# Minibinder substitutions against a YdhG-like domain-containing protein

The target is a YdhG-like domain-containing protein.

Target sequence: MDKSKIQFKTIDDYIAPFPKNVRNILKELRLAIKETAPKVEETISYGIPTFDLNGRHLVHFAAYKNHIGFYPTQSGIQTFKNDLSSFKTSTGTIQFPLNKPIPFDLIKKIVKFRVKETESRKE

Starting binder sequence: SDKELQLLESVDFITLVAKDIAEDYGAKLGYAYLKKNLTNGMKEAKEYEKKNGVTFEVSIDELYDKTMEEFKEFLKELEANQ

The two are predicted to dock like this:
Amino acid sequence: MDKSKIQFKTIDDYIAPFPKNVRNILKELRLAIKETAPKVEETISYGIPTFDLNGRHLVHFAAYKNHIGFYPTQSGIQTFKNDLSSFKTSTGTIQFPLNKPIPFDLIKKIVKFRVKETESRKE
Amino acid sequence: SDKELQLLESVDFITLVAKDIAEDYGAKLGYAYLKKNLTNGMKEAKEYEKKNGVTFEVSIDELYDKTMEEFKEFLKELEANQ
Repeated sequence: MDKSKIQFKTIDDYIAPFPKNVRNILKELRLAIKETAPKVEETISYGIPTFDLNGRHLVHFAAYKNHIGFYPTQSGIQTFKNDLSSFKTSTGTIQFPLNKPIPFDLIKKIVKFRVKETESRKE
Repeated sequence: SDKELQLLESVDFITLVAKDIAEDYGAKLGYAYLKKNLTNGMKEAKEYEKKNGVTFEVSIDELYDKTMEEFKEFLKELEANQ
């Protein structure tokens, strides 16, 4: 079986093959997002966990060898740039090292901002 | 909604993920991820054009080529900094 052709259908399927410590982090991250944004729809886009609100991608996350990648869009990063100063960031990515505590309270604030931004979009 | 803007946003997102993979798992895996997901996205965009009788302002093939070329430049910079 060519595993490069397997695409995950659900976030549960994405999380399942990770080591237990990583799975627990991913489950907690999923819960934090859903508790903060209860109207989101879960999906997989481009091979990674995705949370949609009103037909738009709200946030994504993925686990890598040494970090969690969090993708809140450029506006989410720019708005919280001061709070993110100790993390590696790019224009659209925040990296949270797996060997350090994941800042779930900050993540919830970013998700809440993204919900407000998405719901305030003009016609 | 504007389907062409959705394509452009997806290309940017796929590229961000590919860069993360390249930094952590290596250039070969990052490149493979980008190529796979970009190819799938371009296929879906071409199918949308055909089904709806529209033509995007951006050339889908040129967008693919430019994105892959820019990613190769990123990989060169990544190797130079290691």

All structures and outcomes here are computed predictions, and none reflects a measured affinity.

Trial 1. S10Q in binder helix 1 and K36E in helix 2 together rank about level with the starting design, which remains the current lead. Q10 rests against target Y46 just as serine does. K36 only grazes target K5, and E36 has no lasting contact, so there seems to be little to lose by reversing this charge.

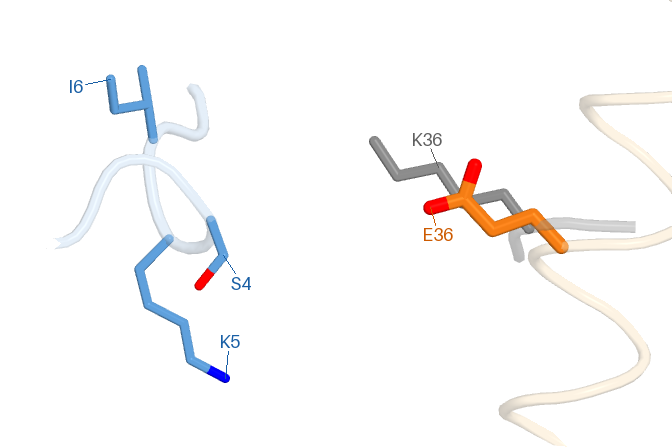
K36E near target S4, K5 and I6, with the old side chain in gray, the new one in orange and target residues in blue. Each close-up shows one of several predicted models, with close polar atoms joined by dashes; the text goes by what most predictions agree on, which may be fewer bonds.

Trial 2. D20H and E23S, both in helix 1, come out far behind in the prediction. In the current lead, D20 lies against target Y64 and H67 and hydrogen-bonds to H67, Y71 and Q95, while E23 forms a salt bridge with target K88 and a hydrogen bond with Q95. The variant cannot be placed reliably on the target. Disruption of this polar network is a likely cause, though the substitutions cannot be judged separately.

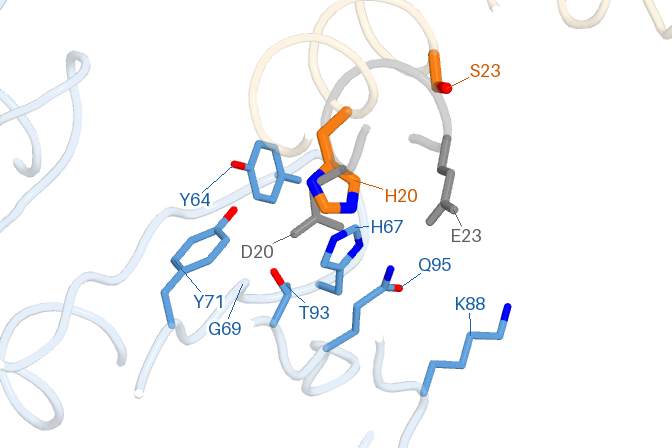
D20H and E23S with target Y64, H67, Y71, K88 and Q95.

Trial 3. K36R alone is predicted to be harmless, and the current lead stays. Arginine keeps the positive charge and only brushes target S4 and K5, which fits a position at the edge of the interface.

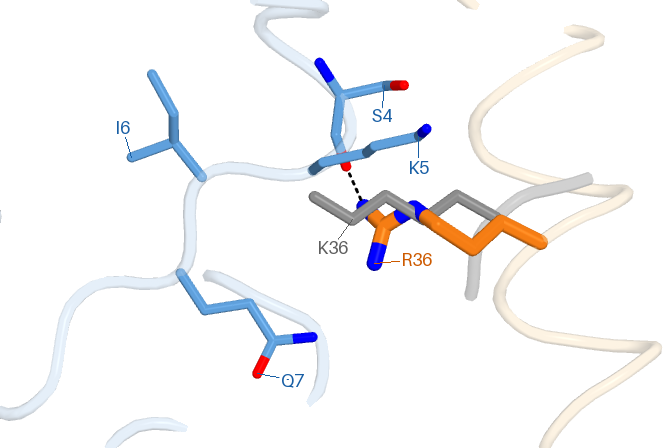
K36R beside target S4, K5, I6 and Q7.

Trial 4. Combining L16V in helix 1 with K36R ranks lower. Binder residue 16 trades contact with target G92 for Y71 and T93, binder D20 and D24 lose their hydrogen bonds to target H67, and R36 makes no persistent contact. Since K36R alone is neutral, L16V is the probable cause. Valine branches close to the backbone and may disturb how the helix sits.

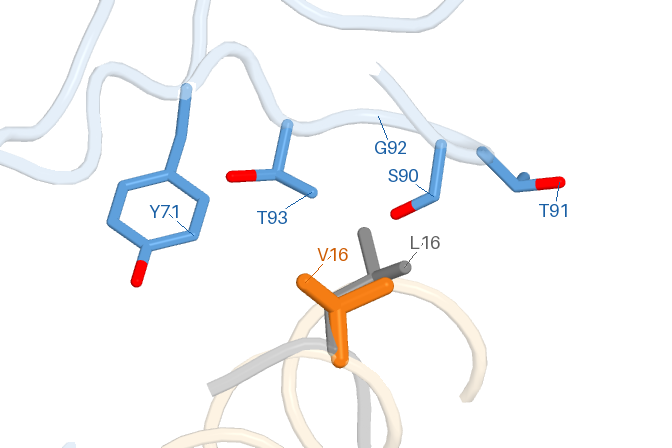
L16V facing target Y71, G92 and T93.

Trial 5. L16H comes out about even in the prediction and is not kept. Histidine meets target T93 instead of G92. Binder D24 again loses its hydrogen bond to target H67, but D20 keeps its own, suggesting that the D24 bond is dispensable.

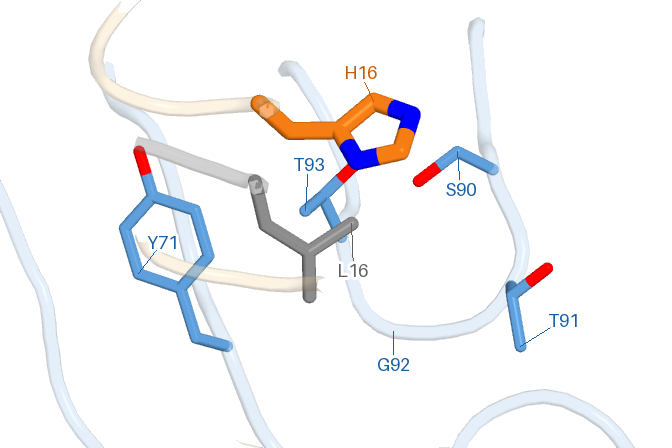
L16H facing target Y71, G92 and T93.

Trial 6. D20I is predicted to be harmful. Isoleucine's side chain cannot replace the hydrogen bonds from aspartate to target H67, Y71 and Q95. The variant's placement is uncertain, but a reasonable inference is that this polar patch needs a polar partner.

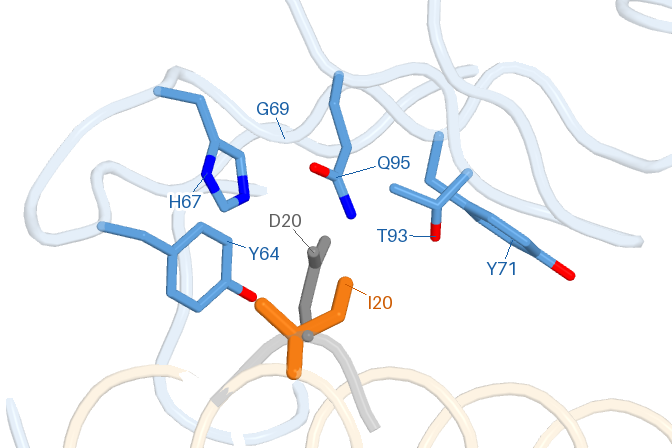
D20I among target Y64, H67, Y71 and Q95.

Trial 7. With K36D, the ranking is essentially unchanged, and the current lead stays. Aspartate gives up the faint contact with target K5. Acidic and basic side chains appear equally acceptable here.

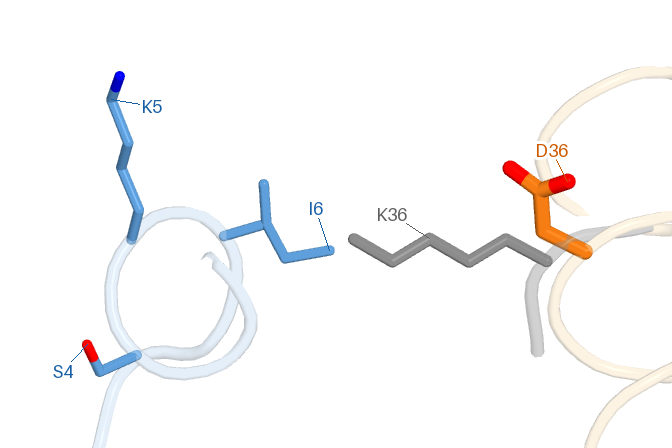
K36D beside target S4, K5 and I6.

Trial 8. V17K and D20M, about a turn apart on helix 1, rank far lower. In the current lead, V17 sits against target Y71, which also hydrogen-bonds to binder D20. No dependable arrangement emerges for the variant. A charge at a hydrophobic contact and the loss of aspartate's hydrogen bonds could each contribute.

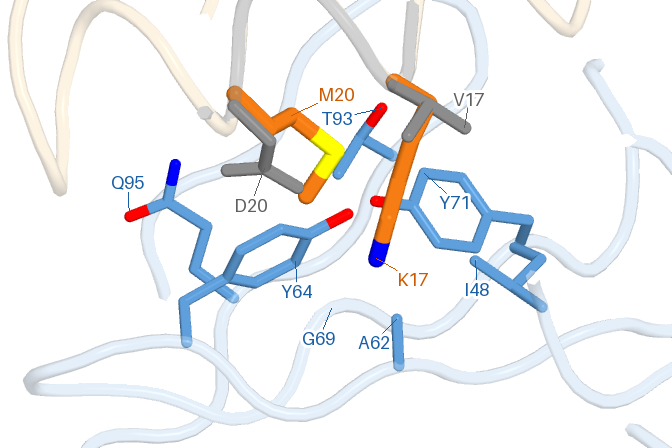
V17K and D20M overlaid on the current lead's pose, near target I48, Y64, Y71 and Q95.

Trial 9. The helix 1 pair D20F and D24N is predicted to be very harmful. D24 normally lies against target Y64, K65 and H67, hydrogen-bonding to H67 and the backbone of K65 and N66. The new contacts cannot be read with confidence. A bulky, nonpolar ring at binder position 20 could account for the drop, leaving the effect of D24N unknown.

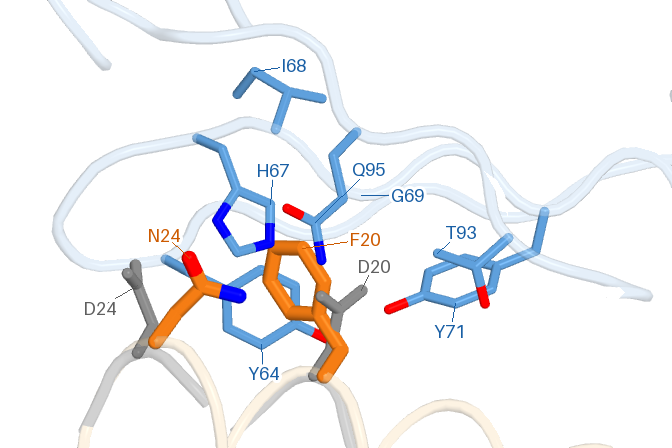
D20F and D24N overlaid on the current lead's pose, near target Y64, H67, Y71 and Q95.

Trial 10. I14N and D24T, both in helix 1, come out behind in the prediction. The first puts a polar amide where isoleucine covers target Y46, and the second removes the carboxylate that bonds to target K65, N66 and H67. Either could matter, and the modelled complex is too uncertain to decide.

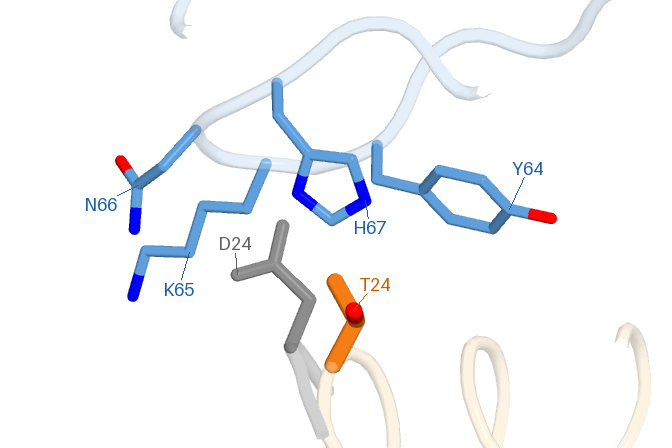
D24T next to target Y64, K65, N66 and H67.

Trial 11. Y25F in helix 1, together with K36R, is predicted to be harmless but is not carried forward. F25 still leans on target Y64 and K65, though without a hydroxyl it loses the bond to the K65 backbone. R36 bonds to the backbone of target S4, and binder Y33 gains packing against target Y46. Binder D20 exchanges its bonds to target H67 and Q95 for T93, and E23 loses its salt bridge to target K88. These gains and losses may offset each other.

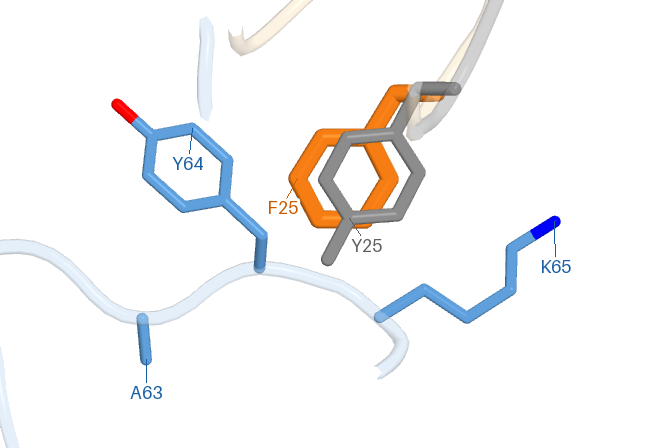
Y25F against target A63, Y64 and K65.

Trial 12. S10E with D24L ranks lower. In the current lead, S10 touches target Y46 and D24 bonds to the target loop around K65, whereas the variant has no well-defined position. Leucine may fit poorly beside that polar backbone, but the added charge at binder position 10 could also be responsible.

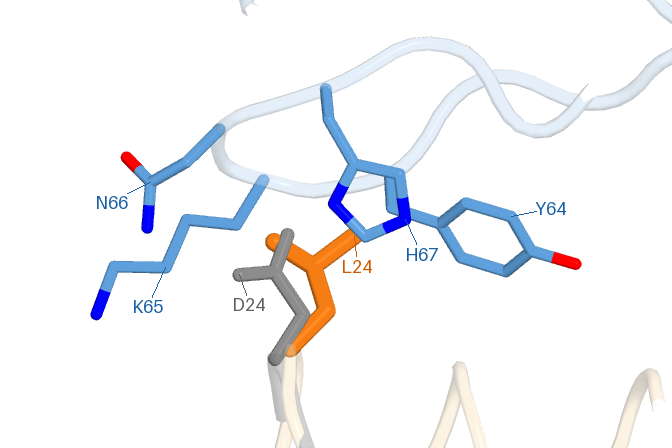
D24L overlaid on the current lead's pose, next to target Y64, K65, N66 and H67.

Trial 13. D24S comes out far ahead in the prediction and becomes the current lead. Serine touches only target Y64, giving up aspartate's hydrogen bonds. Elsewhere, binder L16, V17 and Y33 gain packing against target Y71, I48 and Y46, respectively, while binder I21 leaves Y64. A small, uncharged residue may let the binder settle more closely elsewhere, outweighing the lost bonds.

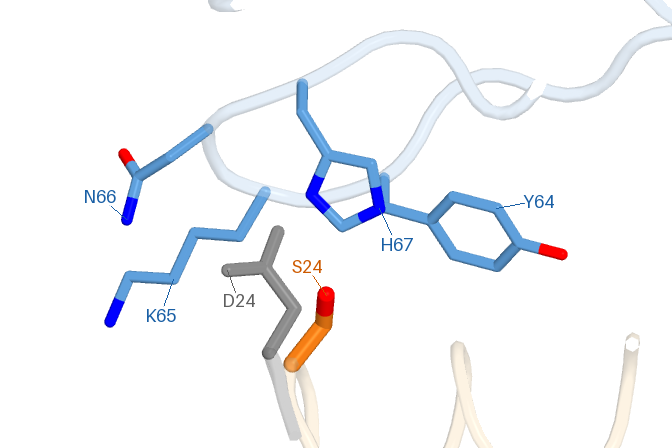
D24S next to target Y64, K65, N66 and H67.

Trial 14. D20H, now on the D24S background, ranks far lower. Histidine keeps the contact with target Y64 and the hydrogen bond to Y71, but loses those to H67 and Q95. The binder shifts: its S10, L16 and E23 lose contacts with target Y46, G92 and K88, respectively, and its L29 meets target M1. Polarity alone seems insufficient here, perhaps because the ring is too large.

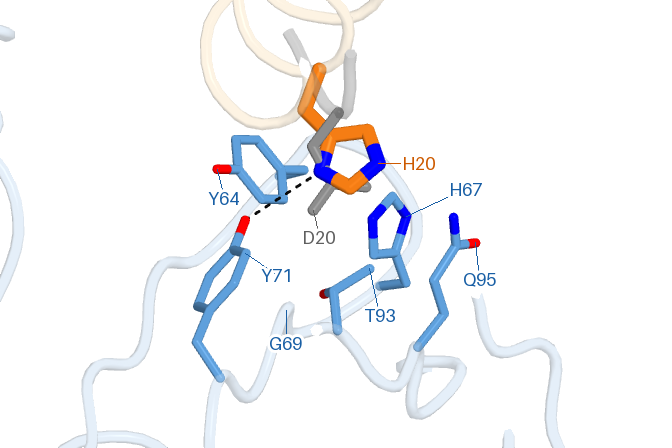
D20H among target Y64, H67, Y71 and Q95.

Trial 15. L16G and D20N together are predicted to be helpful, and both join the current lead. Asparagine, close to aspartate in shape, stays against target Y64 and bonds to H67 and Q95, though not Y71. Glycine gives up leucine's packing and only skims target Y71, T91 and T93. Binder S10 leaves target Y46, but binder D12 now touches target T91, and target R121 gains packing from binder L5 and a salt bridge from E9. Removing bulk may bring the start of helix 1 closer, although neither substitution is tested alone.

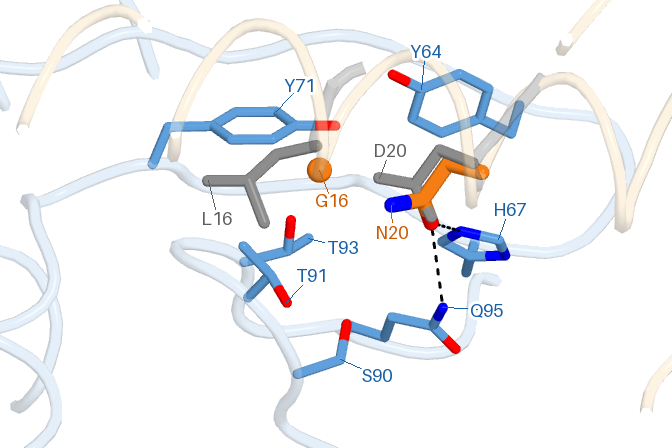
L16G and D20N with target Y64, H67, Y71, T91, T93 and Q95.

Trial 16. F13T in helix 1 and G41L in helix 2 rank higher, and both are carried forward. Threonine retains phenylalanine's contacts with target Y46, H60 and Y71 but not I48, while L41, like glycine, hardly reaches Y46. Binder Q6 gains packing against target R56, and binder S10 hydrogen-bonds to Y46. Binder V17, K19 and N37 lose interactions with target I48, T91 and Y46, respectively. A smaller residue at 13 may ease the fit, and leucine may stabilize helix 2, but the credit belongs to the pair.

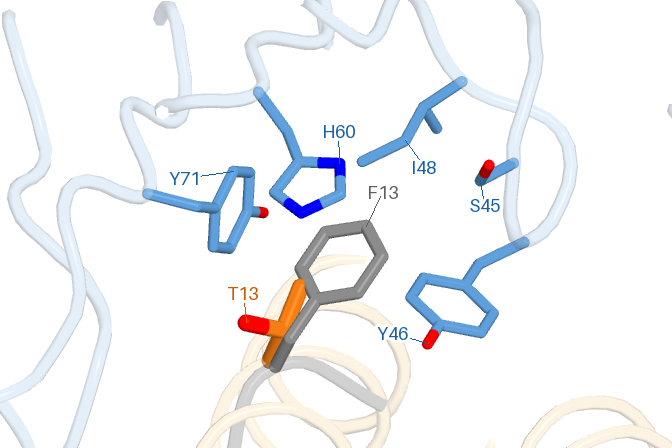
F13T facing target Y46, I48, H60 and Y71.

Trial 17. K28E and A32E in helix 2 come out about level in the prediction and are not kept. Neither position has a lasting target contact before or after, which probably explains why the added negative charge matters little.

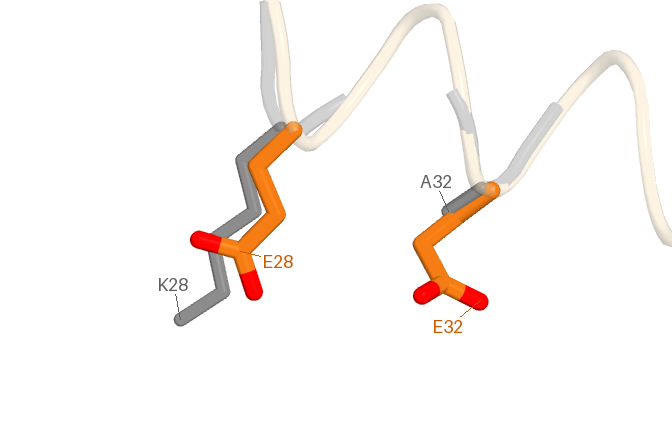
K28E and A32E, with no target residue close enough to be drawn.

The best design overall is that of trial 16, carrying F13T, L16G, D20N, D24S and G41L. It ranks far higher than the start, and its interface is predicted with confidence.

Final binder sequence: SDKELQLLESVDTITGVAKNIAESYGAKLGYAYLKKNLTNLMKEAKEYEKKNGVTFEVSIDELYDKTMEEFKEFLKELEANQ

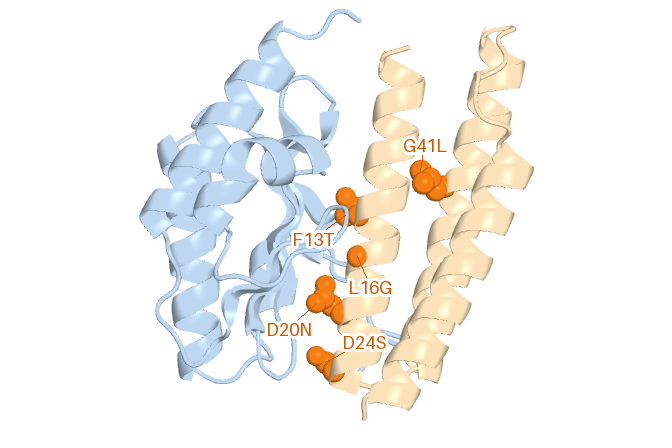
The final complex, with the target in pale blue, the binder in pale orange and side chains that differ from the start as orange spheres.

The predictions favor an interface carried by binder helix 1. Position 20 suits a compact hydrogen-bonding residue, aspartate or asparagine, and in the final model N20 bonds to target H67, Y71 and Q95. Serine is favored at 24. Small residues at 13 and 16 do well in the combinations tried, alongside hydrophobic I14 and V17 against target Y46 and Y71. Binder D2, E9 and E23 pair with target R56, R121 and K88, respectively, while aromatic residues at binder 25 and 33 meet target Y64 and Y46. Binder positions 28, 32 and 36 tolerate changes in charge.

The predictions disfavor bulky or nonpolar residues at binder position 20 and probably valine at 16. I14N, V17K, E23S, S10E and the other substitutions at 24 warrant caution, though each appears only within a lower-ranking pair.